# Fitting a nanobody to the helices of Chlamydia CPn_0497

An aspartate sits on a helix of CPn_0497, a UPF0235 family protein from Chlamydia, with an isoleucine next door and an arginine about a turn away. That puts negative charge, hydrocarbon and positive charge in one small patch.

The target sequence is: MDDSWILEVKVTPKAKENKIVGFDGQALKVRVTEPPEKGKANDAVISLLAKALSLPKRDVTLIAGETSRKKKFLLPNRVQDIIFSLHIDV

The starting nanobody is: EVQLLESGGGEVQPGGSLRLSCAASGFTISHAIMSWYRQAPGKQREWVSEISNRGRIYYAESVKGRFTISRDNAKNTLYLQMSSLRAEDTAVYYCAKYRLSDDFHGEHHWGQGTLVTVKP

This is the structural model for those sequences.
């Protein structure tokens, strides 16, 4: 666990596209096309983060907020500075 | 145009040392997230070490205590100092610059690679 950190994510399901929007305070805002039910939105967020961070999906772990728009993911420390470089004007 | 040119590979005995260099052009190395990867014959390319644009340094567990990543910003060059080399370190080593594609896929610019062979 000393090689990991926690990312807060706010999810908008049923969006028109899968997109990393940007930070709103401490939380990274993401949009996914999948609906919220049956874990579909969660799986889409995991895939989106893994692709953006060049990580295998197994390294992106949902640890809180399974049924909430506000989620926490455990990520390797090495992607911490990658995440903060996602400041794309939105 | 981003270009990465690795050098310093070679043949070495177990327990030996090598220093790999990666000369970068087309961007400022201290503003980038830079990594070393390696690929042994018949295996997937694996992450080895990273130095972030904020100067944070990370290592794969398999190389901690034996490898040191660094950069020389004046020469725009990334380094990997390898020591206590083992046969399992035999691989082609690649310098990599992280980039985010327009469709939000994490990608890398890769160098051509430099071969490190640790004798059995």
């Amino acid at each position: 666990m000393d090689d990991s950190w926690i990312l807060e994510v706010k999810v908008t399901p049923k969006a028109k596209e899968n997109k990393i929007v940007g930070f709103d305070g401490q939380a990274l805002k993401v949009r996914v096309t999948e609906p919220p039910e049956k874990g579909k939105a969660n799986d889409a967020v995991i895939s989106l983060l893994a692709k953006a961070l060049s990580l295998p999906k197994r390294d992106v772990t949902l640890i809180a907020g399974e049924t909430s728009r506000k989620k926490k993911f455990l990520l390797p420390n090495r992607v911490q500075d990658i995440i903060f470089s996602l400041h794309i004007d939105v | 145009e981003v270009q990465l040119l690795e050098s310093g590979g070679g043949e070495v005995q177990p327990g030996g040392s090598l220093r790999l260099s990666c000369a970068a052009s087309g961007f400022t190395i201290s503003h980038a997230i830079m990594s070393w990867y390696r690929q042994a014959p018949g295996k997937q390319r694996e992450w080895v070490s990273e130095i972030s644009n904020r100067g944070r340094i990370y290592y794969a567990e398999s190389v901690k205590g034996r490898f040191t990543i660094s950069r020389d910003n004046a020469k725009n060059t990334l380094y990997l100092q390898m020591s206590s080399l083992r046969a399992e370190d035999t691989a082609v080593y690649y310098c990599a610059k992280y980039r985010l594609s327009d469709d939000f896929h994490g990608e890398h610019h890769w160098g051509q690679g430099t071969l490190v062979t640790v004798k059995p």

Every structure and binding verdict here comes from computation, with no experiment behind it. Residues are numbered sequentially along each chain, without an antibody numbering scheme. Each mutant is built from the incumbent, the best design so far, and compared with it. The substitutions fall in the nanobody's binding loops, CDR1, CDR2 and CDR3.

## Around the binding loops

What do H105L and E107G do in CDR3? They trade a histidine for a hydrophobic leucine and an acidic glutamate for a flexible glycine. The starting nanobody cannot be placed reliably on the target, so none of its residues has known partners. Computed binding stays about level, and the placement remains uncertain. The starting design is still the incumbent.

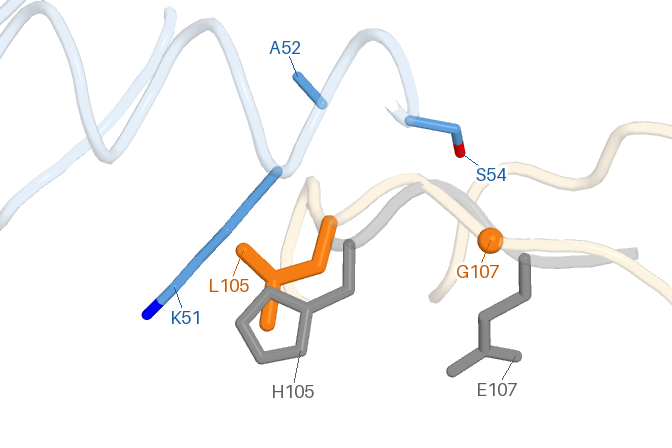
Binder substitutions H105L and E107G, with old side chains in gray, new ones in orange, and target Lys51, Ala52 and Ser54 in blue. Only one of the repeated predictions is pictured each time, with dashes for its possible hydrogen bonds; a bond that most other predictions lack is treated as absent in the text.

How about adding charges, with I33R in CDR1 and S52D in CDR2? A branched hydrocarbon becomes a long positive side chain, and a small hydroxyl becomes an acid. Computed binding goes down. Charges are costly to bury without partners, but there is no dependable structure to show whether that happens here.

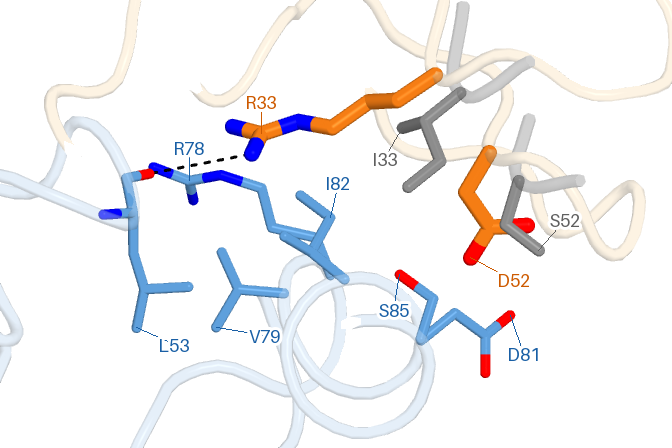
Binder substitutions I33R and S52D, with target residues including Arg78, Asp81, Ile82 and Ser85.

What follows from Y58K in CDR2 together with G106S in CDR3? An aromatic ring gives way to a flexible, positive lysine, while a glycine acquires a small polar side chain. The pair lowers computed binding. With the complex still unresolved, the loss cannot be assigned to either substitution.

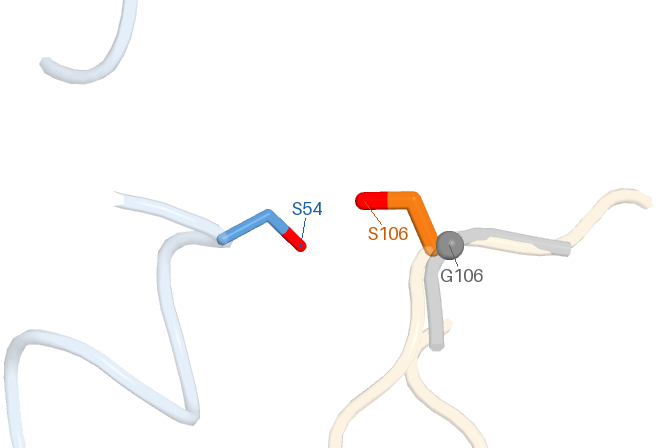
G106S and target Ser54, with the old binder overlaid on the new pose.

Does the kind of positive group matter in R54K? This CDR2 substitution keeps the charge but replaces arginine's broad, flat tip with lysine's compact amine. Computed binding is essentially unchanged, and the binder keeps Arg54. A tie between two poorly placed designs says little about what the position prefers.

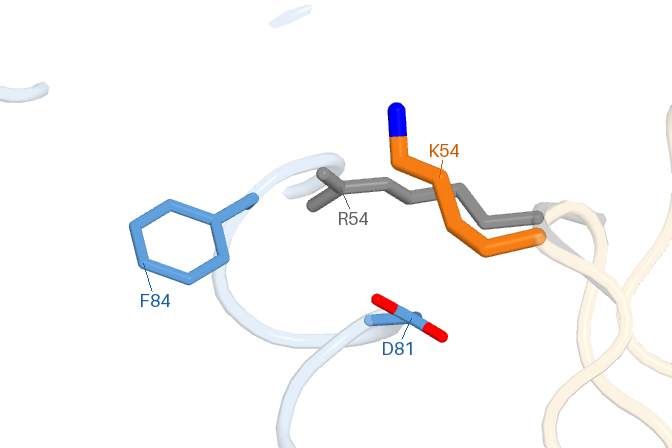
Binder substitution R54K, shown with target Asp81 and Phe84.

What happens when S52R is paired with H108I? CDR2 gains a much longer, charged side chain, and CDR3 exchanges a polar ring for a hydrophobic branch. Computed binding falls. The arginine may need more room than serine leaves, though no trustworthy contacts support that guess.

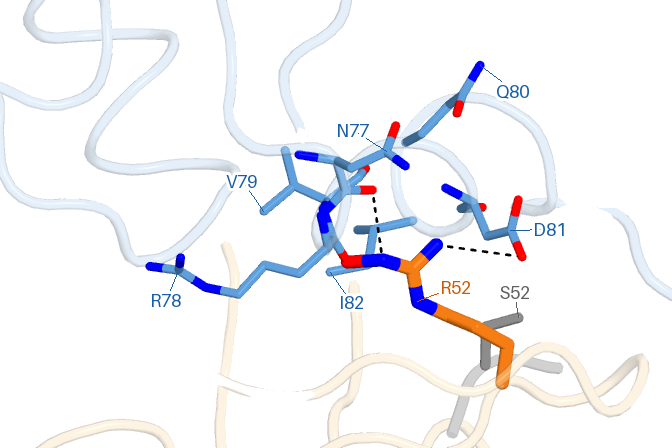
Binder substitution S52R, with the target stretch from Asn77 to Ile82.

How does G106E fare alone? It puts an acidic side chain where CDR3 has none. Computed binding goes down, again without a settled position on the target. Glycine allows backbone shapes that other residues resist, so lost flexibility could explain this result and would also fit the mutant containing G106S.

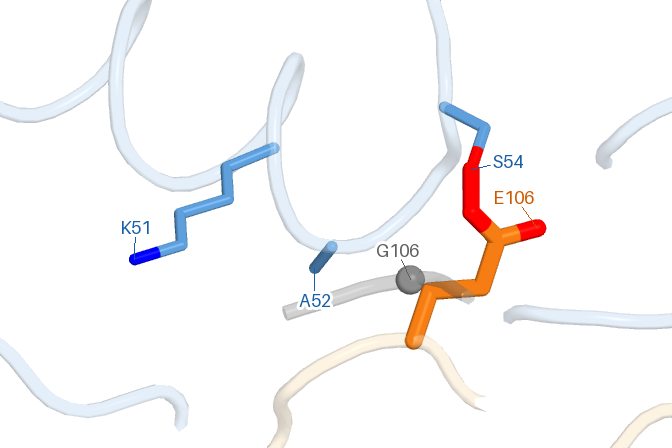
Binder substitution G106E, with target Lys51, Ala52 and Ser54.

What comes of adding ring bulk through S52H and F104W? The CDR2 serine becomes histidine, and a CDR3 phenylalanine grows into tryptophan. The result is a drop in computed binding. Both side chains take up more space, but the model is too uncertain to reveal any crowding.

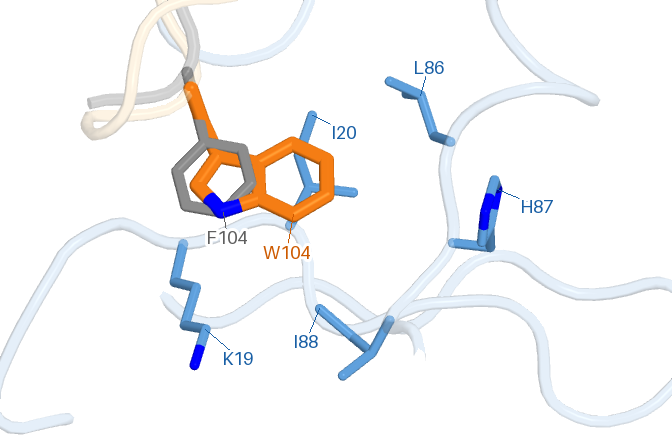
Binder substitution F104W, with target Lys19, Ile20, Leu86, His87 and Ile88.

What does Y98S do to CDR3? Serine retains a hydroxyl group but lacks tyrosine's ring and reach. Computed binding declines. Since the substitution comes alone, it suggests that the ring contributes something, either to loop shape or to a target contact that cannot be resolved in these models.

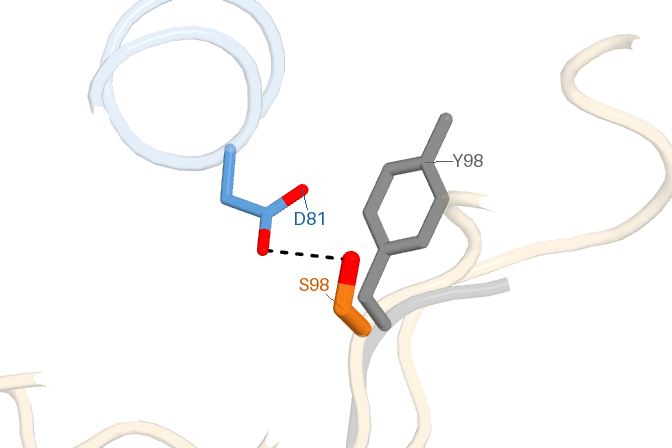
Y98S and target Asp81, with the old binder superimposed on the new pose.

How does the nanobody respond to E50W with L100M? A CDR2 acid becomes a large aromatic residue, and a branched CDR3 leucine becomes a more pliable methionine. This mutant sends computed binding down. Lost charge, added bulk and altered shape are all candidates, with no reliable contacts to separate them.

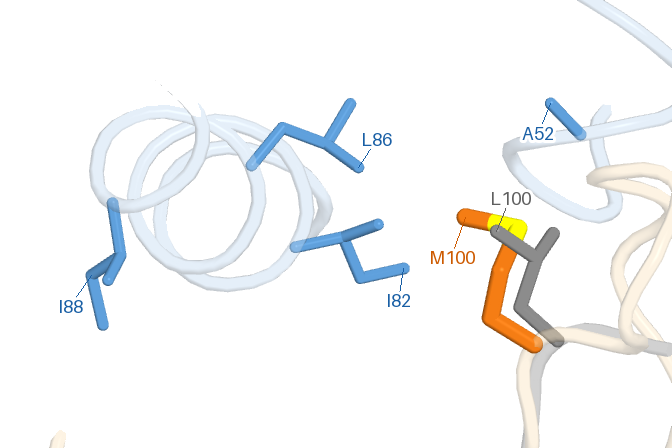
Binder substitution L100M, with target Ala52, Ile82, Leu86 and Ile88.

What if CDR2 carries its ring elsewhere, through S52F and Y58D? Binder position 52 turns aromatic while position 58 turns small and acidic. Computed binding goes down, for reasons the uncertain structure leaves open. Each mutant replacing binder Ser52 has lost ground, although each also carries another substitution.

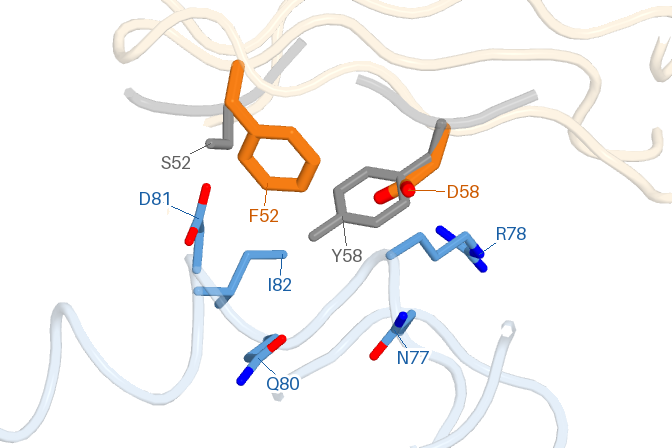
Binder substitutions Y58D and S52F, with target Asn77, Arg78, Gln80, Asp81 and Ile82.

What is the effect of replacing two tyrosines, with Y58L and Y98H? Leucine offers hydrocarbon without a ring, and histidine offers a smaller, more polar ring. Computed binding drops, and there is no firm interface to explain why. The incumbent remains the unaltered starting design.

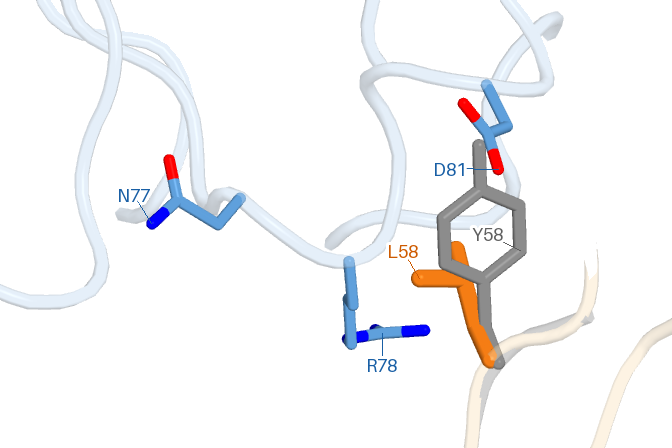
Y58L with target Asn77, Arg78 and Asp81, the old binder laid over the new pose.

## CDR1 and the helix around target Asp81

What does I33F change? The CDR1 isoleucine, which has no assignable contacts, becomes a larger, flatter residue that is still hydrophobic. Computed binding goes up, and this mutant becomes the incumbent.

The nanobody now has a credible position, with its Phe33 resting against target Asp81 and Ile82. A broad ring plausibly covers this part of the helix better than a short branched chain, without the charge that arginine brought to the same position.

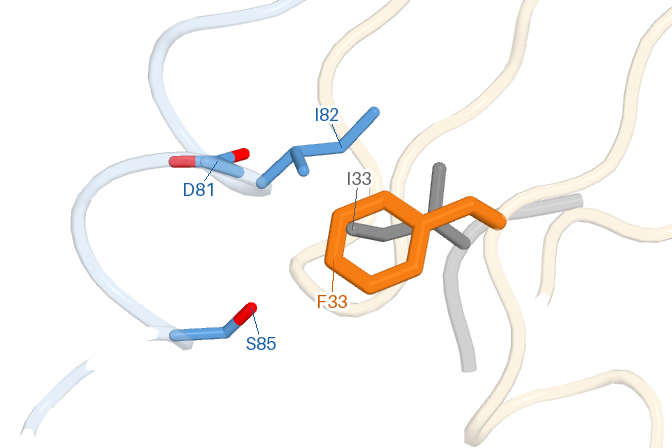
Binder substitution I33F, with target Asp81, Ile82 and Ser85.

## CDR3 and the strand around target Ile20

With Phe33 in place, what do Y98F and F104S do? Binder Tyr98 hydrogen-bonds to the backbone of target Ala52 and touches Ile82, while binder Phe104 lies against target Lys19 and Ile20. Computed binding rises sharply, and both substitutions are carried forward.

Phe98 gives up the hydrogen bond and nestles among target Leu53, Ser54 and Ile82. Ser104 still touches target Ile20 and adds a hydrogen bond to its backbone. The likely logic is that a plain ring suits the largely hydrophobic patch between helices, while a small hydroxyl can get close to the strand's backbone. Either substitution, or both, could account for the gain.

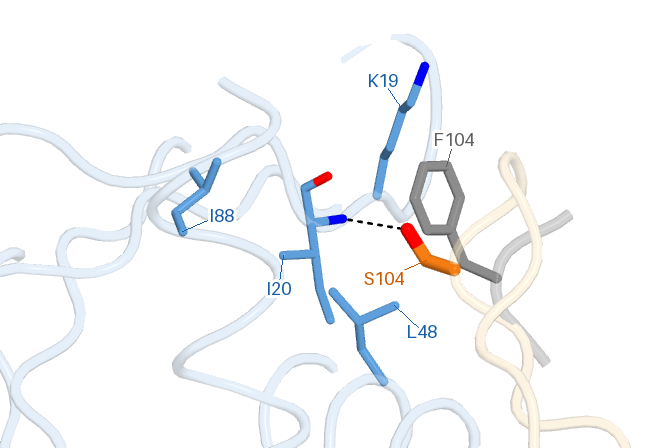
Binder substitution F104S, with target Lys19, Ile20, Leu48 and Ile88.

What happens with smaller side chains, in F33L and S104G? The incumbent's Phe33 covers target Asp81 and Ile82, and its Ser104 touches and hydrogen-bonds to target Ile20. Computed binding goes down steeply, and the nanobody can no longer be placed with confidence. Leucine lacks the flat face and glycine lacks the hydroxyl, so both are plausible contributors to the loss.

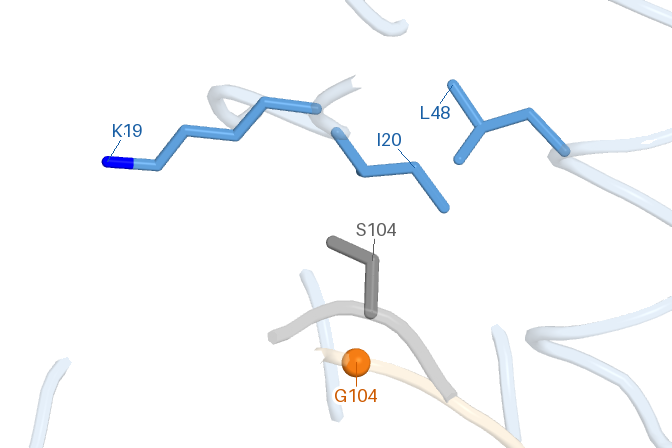
Binder substitution S104G, with target Lys19, Ile20 and Leu48.

## The loops along the helical face

How do R56K and Y58N play out in CDR2? Binder Arg56 makes a hydrogen bond to target Gln80 and a salt bridge, a pairing of opposite charges, with Asp81. Binder Tyr58 leans on target Asn77 and Arg78. The mutant shows a large fall in computed binding and has no dependable placement.

Lysine preserves the charge but may not reach both partners as arginine's forked tip does, and asparagine offers much less surface than a ring. The two effects cannot be separated here.

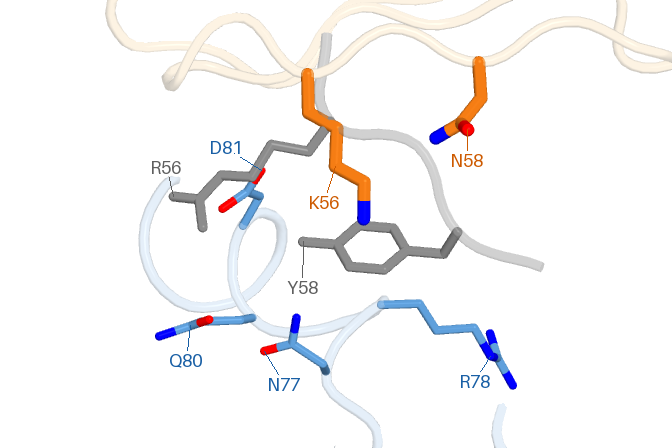
Binder substitutions R56K and Y58N, with target Asn77, Arg78, Gln80 and Asp81.

What about Y59E combined with F98W? Binder Tyr59, in CDR2, has no consistent partner on the target, whereas binder Phe98 meets target Leu53, Ser54 and Ile82. Computed binding drops a long way.

Trp98 keeps target Ile82 and hydrogen-bonds to Ser54, but loses Leu53. Glu59 finds no lasting contact either. Elsewhere, binder Lys64 loses a salt bridge with target Asp3, although binder Glu61 also escapes an unfavorable approach to that same acid. Tryptophan may be too bulky to sit as phenylalanine does, or the new charge may disturb its neighbors. A new hydrogen bond does not guarantee a better interface.

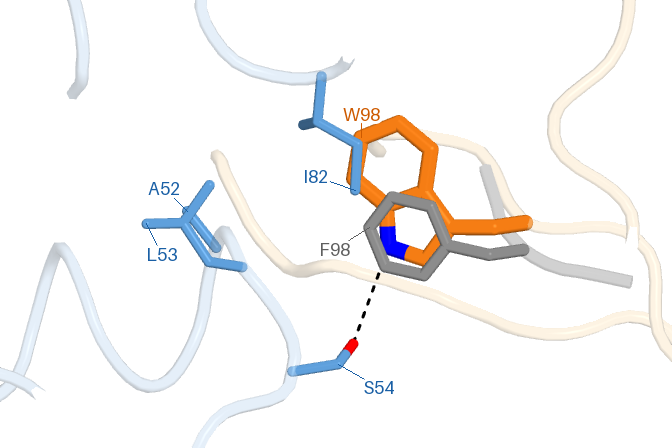
Binder substitution F98W, with target Ala52, Leu53, Ser54 and Ile82.

Now that CDR3 has changed, what does the reversal F33I do? It restores the original isoleucine where the binder's ring touches target Asp81 and Ile82. Computed binding goes down by a wide margin, so Phe33 stays.

Ile33 reaches the same target residues, and the differences appear farther away. Binder Phe98 loses target Leu53 and binder Ser104 no longer sits snugly against target Ile20, while binder Tyr58 gains a hydrogen bond to the backbone of target Asn77. This suggests that the ring at position 33 helps seat the whole nanobody, which would also fit the poorer showing of the leucine and arginine mutants.

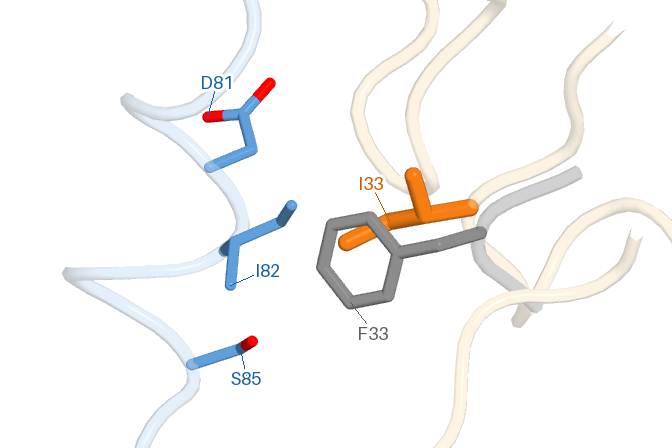
Binder substitution F33I, with target Asp81, Ile82 and Ser85.

What comes of Y58F with L100I, which remove a hydroxyl and move a branch point? Binder Tyr58 lies along target Asn77 and Arg78, and binder Leu100 touches target Ala52 and Leu86. Computed binding goes up, and both substitutions join the incumbent.

Phe58 keeps the same partners, so the hydroxyl looks dispensable. Ile100 retains target Ala52 and Leu86 and also reaches Ile82, while binder Phe33 picks up target Ser85. A closer fit around Ile82 is a reasonable explanation, though neither substitution is tested alone.

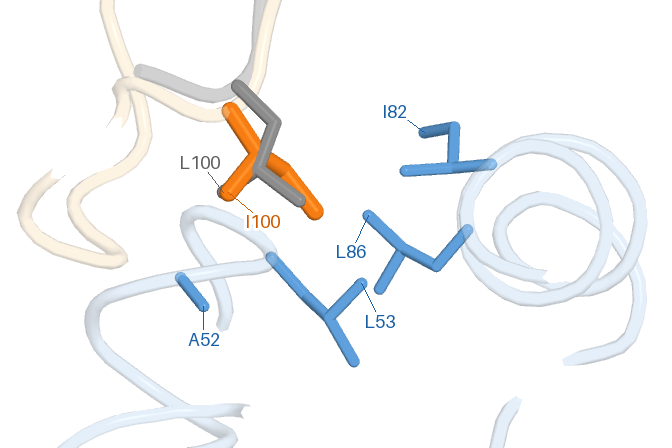
Binder substitution L100I, with target Ala52, Leu53, Ile82 and Leu86.

How does a polar side chain fare there, in I100Q? The binder's isoleucine sits among target Ala52, Ile82 and Leu86, all nonpolar. Computed binding falls heavily, and the model loses its clear placement, so Ile100 is retained. Glutamine's amide would probably have to shed water to enter a patch whose side chains offer no hydrogen bonds in return.

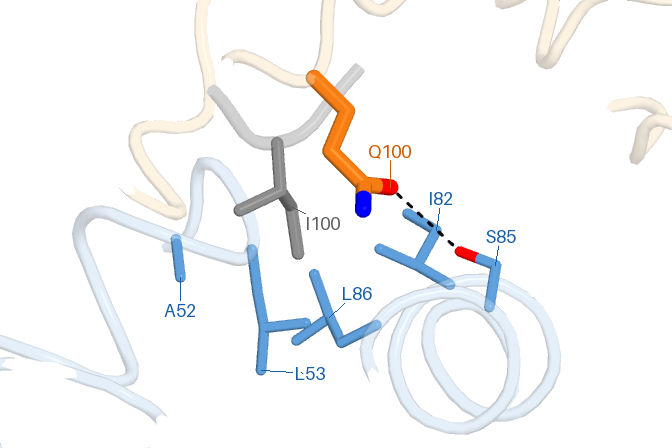
Binder substitution I100Q, with target Ala52, Leu53, Ile82, Ser85 and Leu86.

## The whole interface

The best design carries I33F, Y58F, Y98F, L100I and F104S. Its computed binding is far above that of the start, and its interface is predicted with moderate confidence.

Its sequence is: EVQLLESGGGEVQPGGSLRLSCAASGFTISHAFMSWYRQAPGKQREWVSEISNRGRIFYAESVKGRFTISRDNAKNTLYLQMSSLRAEDTAVYYCAKFRISDDSHGEHHWGQGTLVTVKP

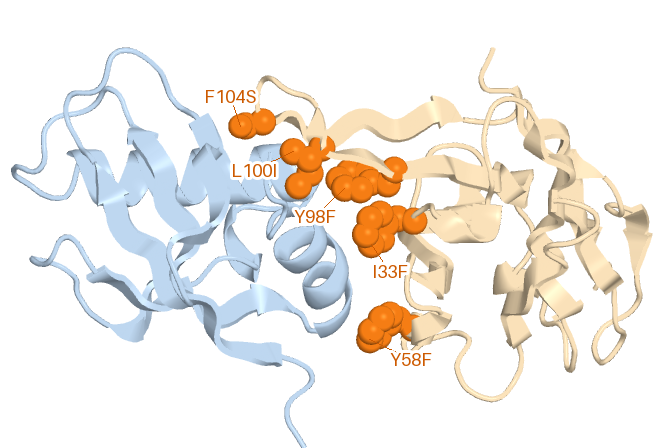
The final complex, with the target in pale blue, the binder in pale orange, and side chains that differ from the start as orange spheres.

The predictions favor closely fitted hydrophobic side chains around target Ile82. Binder Phe33 covers it along with target Asp81 and Ser85, binder Phe98 links it to target Leu53 and Ser54, and binder Ile100 links it to target Ala52 and Leu86. Single substitutions give the clearest support for a ring at 33 and a nonpolar residue at 100.

Beside that core, the model pairs CDR2 with the target's charges. Target Asp81 receives a salt bridge from binder Arg56, a hydrogen bond from Ser52 and a contact from Arg54. Target Arg78 pairs with binder Glu50 and lies against the rings of Phe58 and framework Trp47. In CDR3, small residues meet the target's backbone, with Ser104 hydrogen-bonding to target Ile20 and the backbone of Gly106 to target Lys51.

The predictions argue against isoleucine at binder position 33, serine at 98, glutamine at 100 and glutamate at 106. Paired substitutions warn, less directly, against enlarging Ser52, removing the ring at 58 or putting tryptophan at 98. What they favor is phenylalanine at 33 and 98, a branched hydrophobic residue at 100, complementary charges at 50 and 56, an aromatic ring at 58, and small residues at 104 and 106.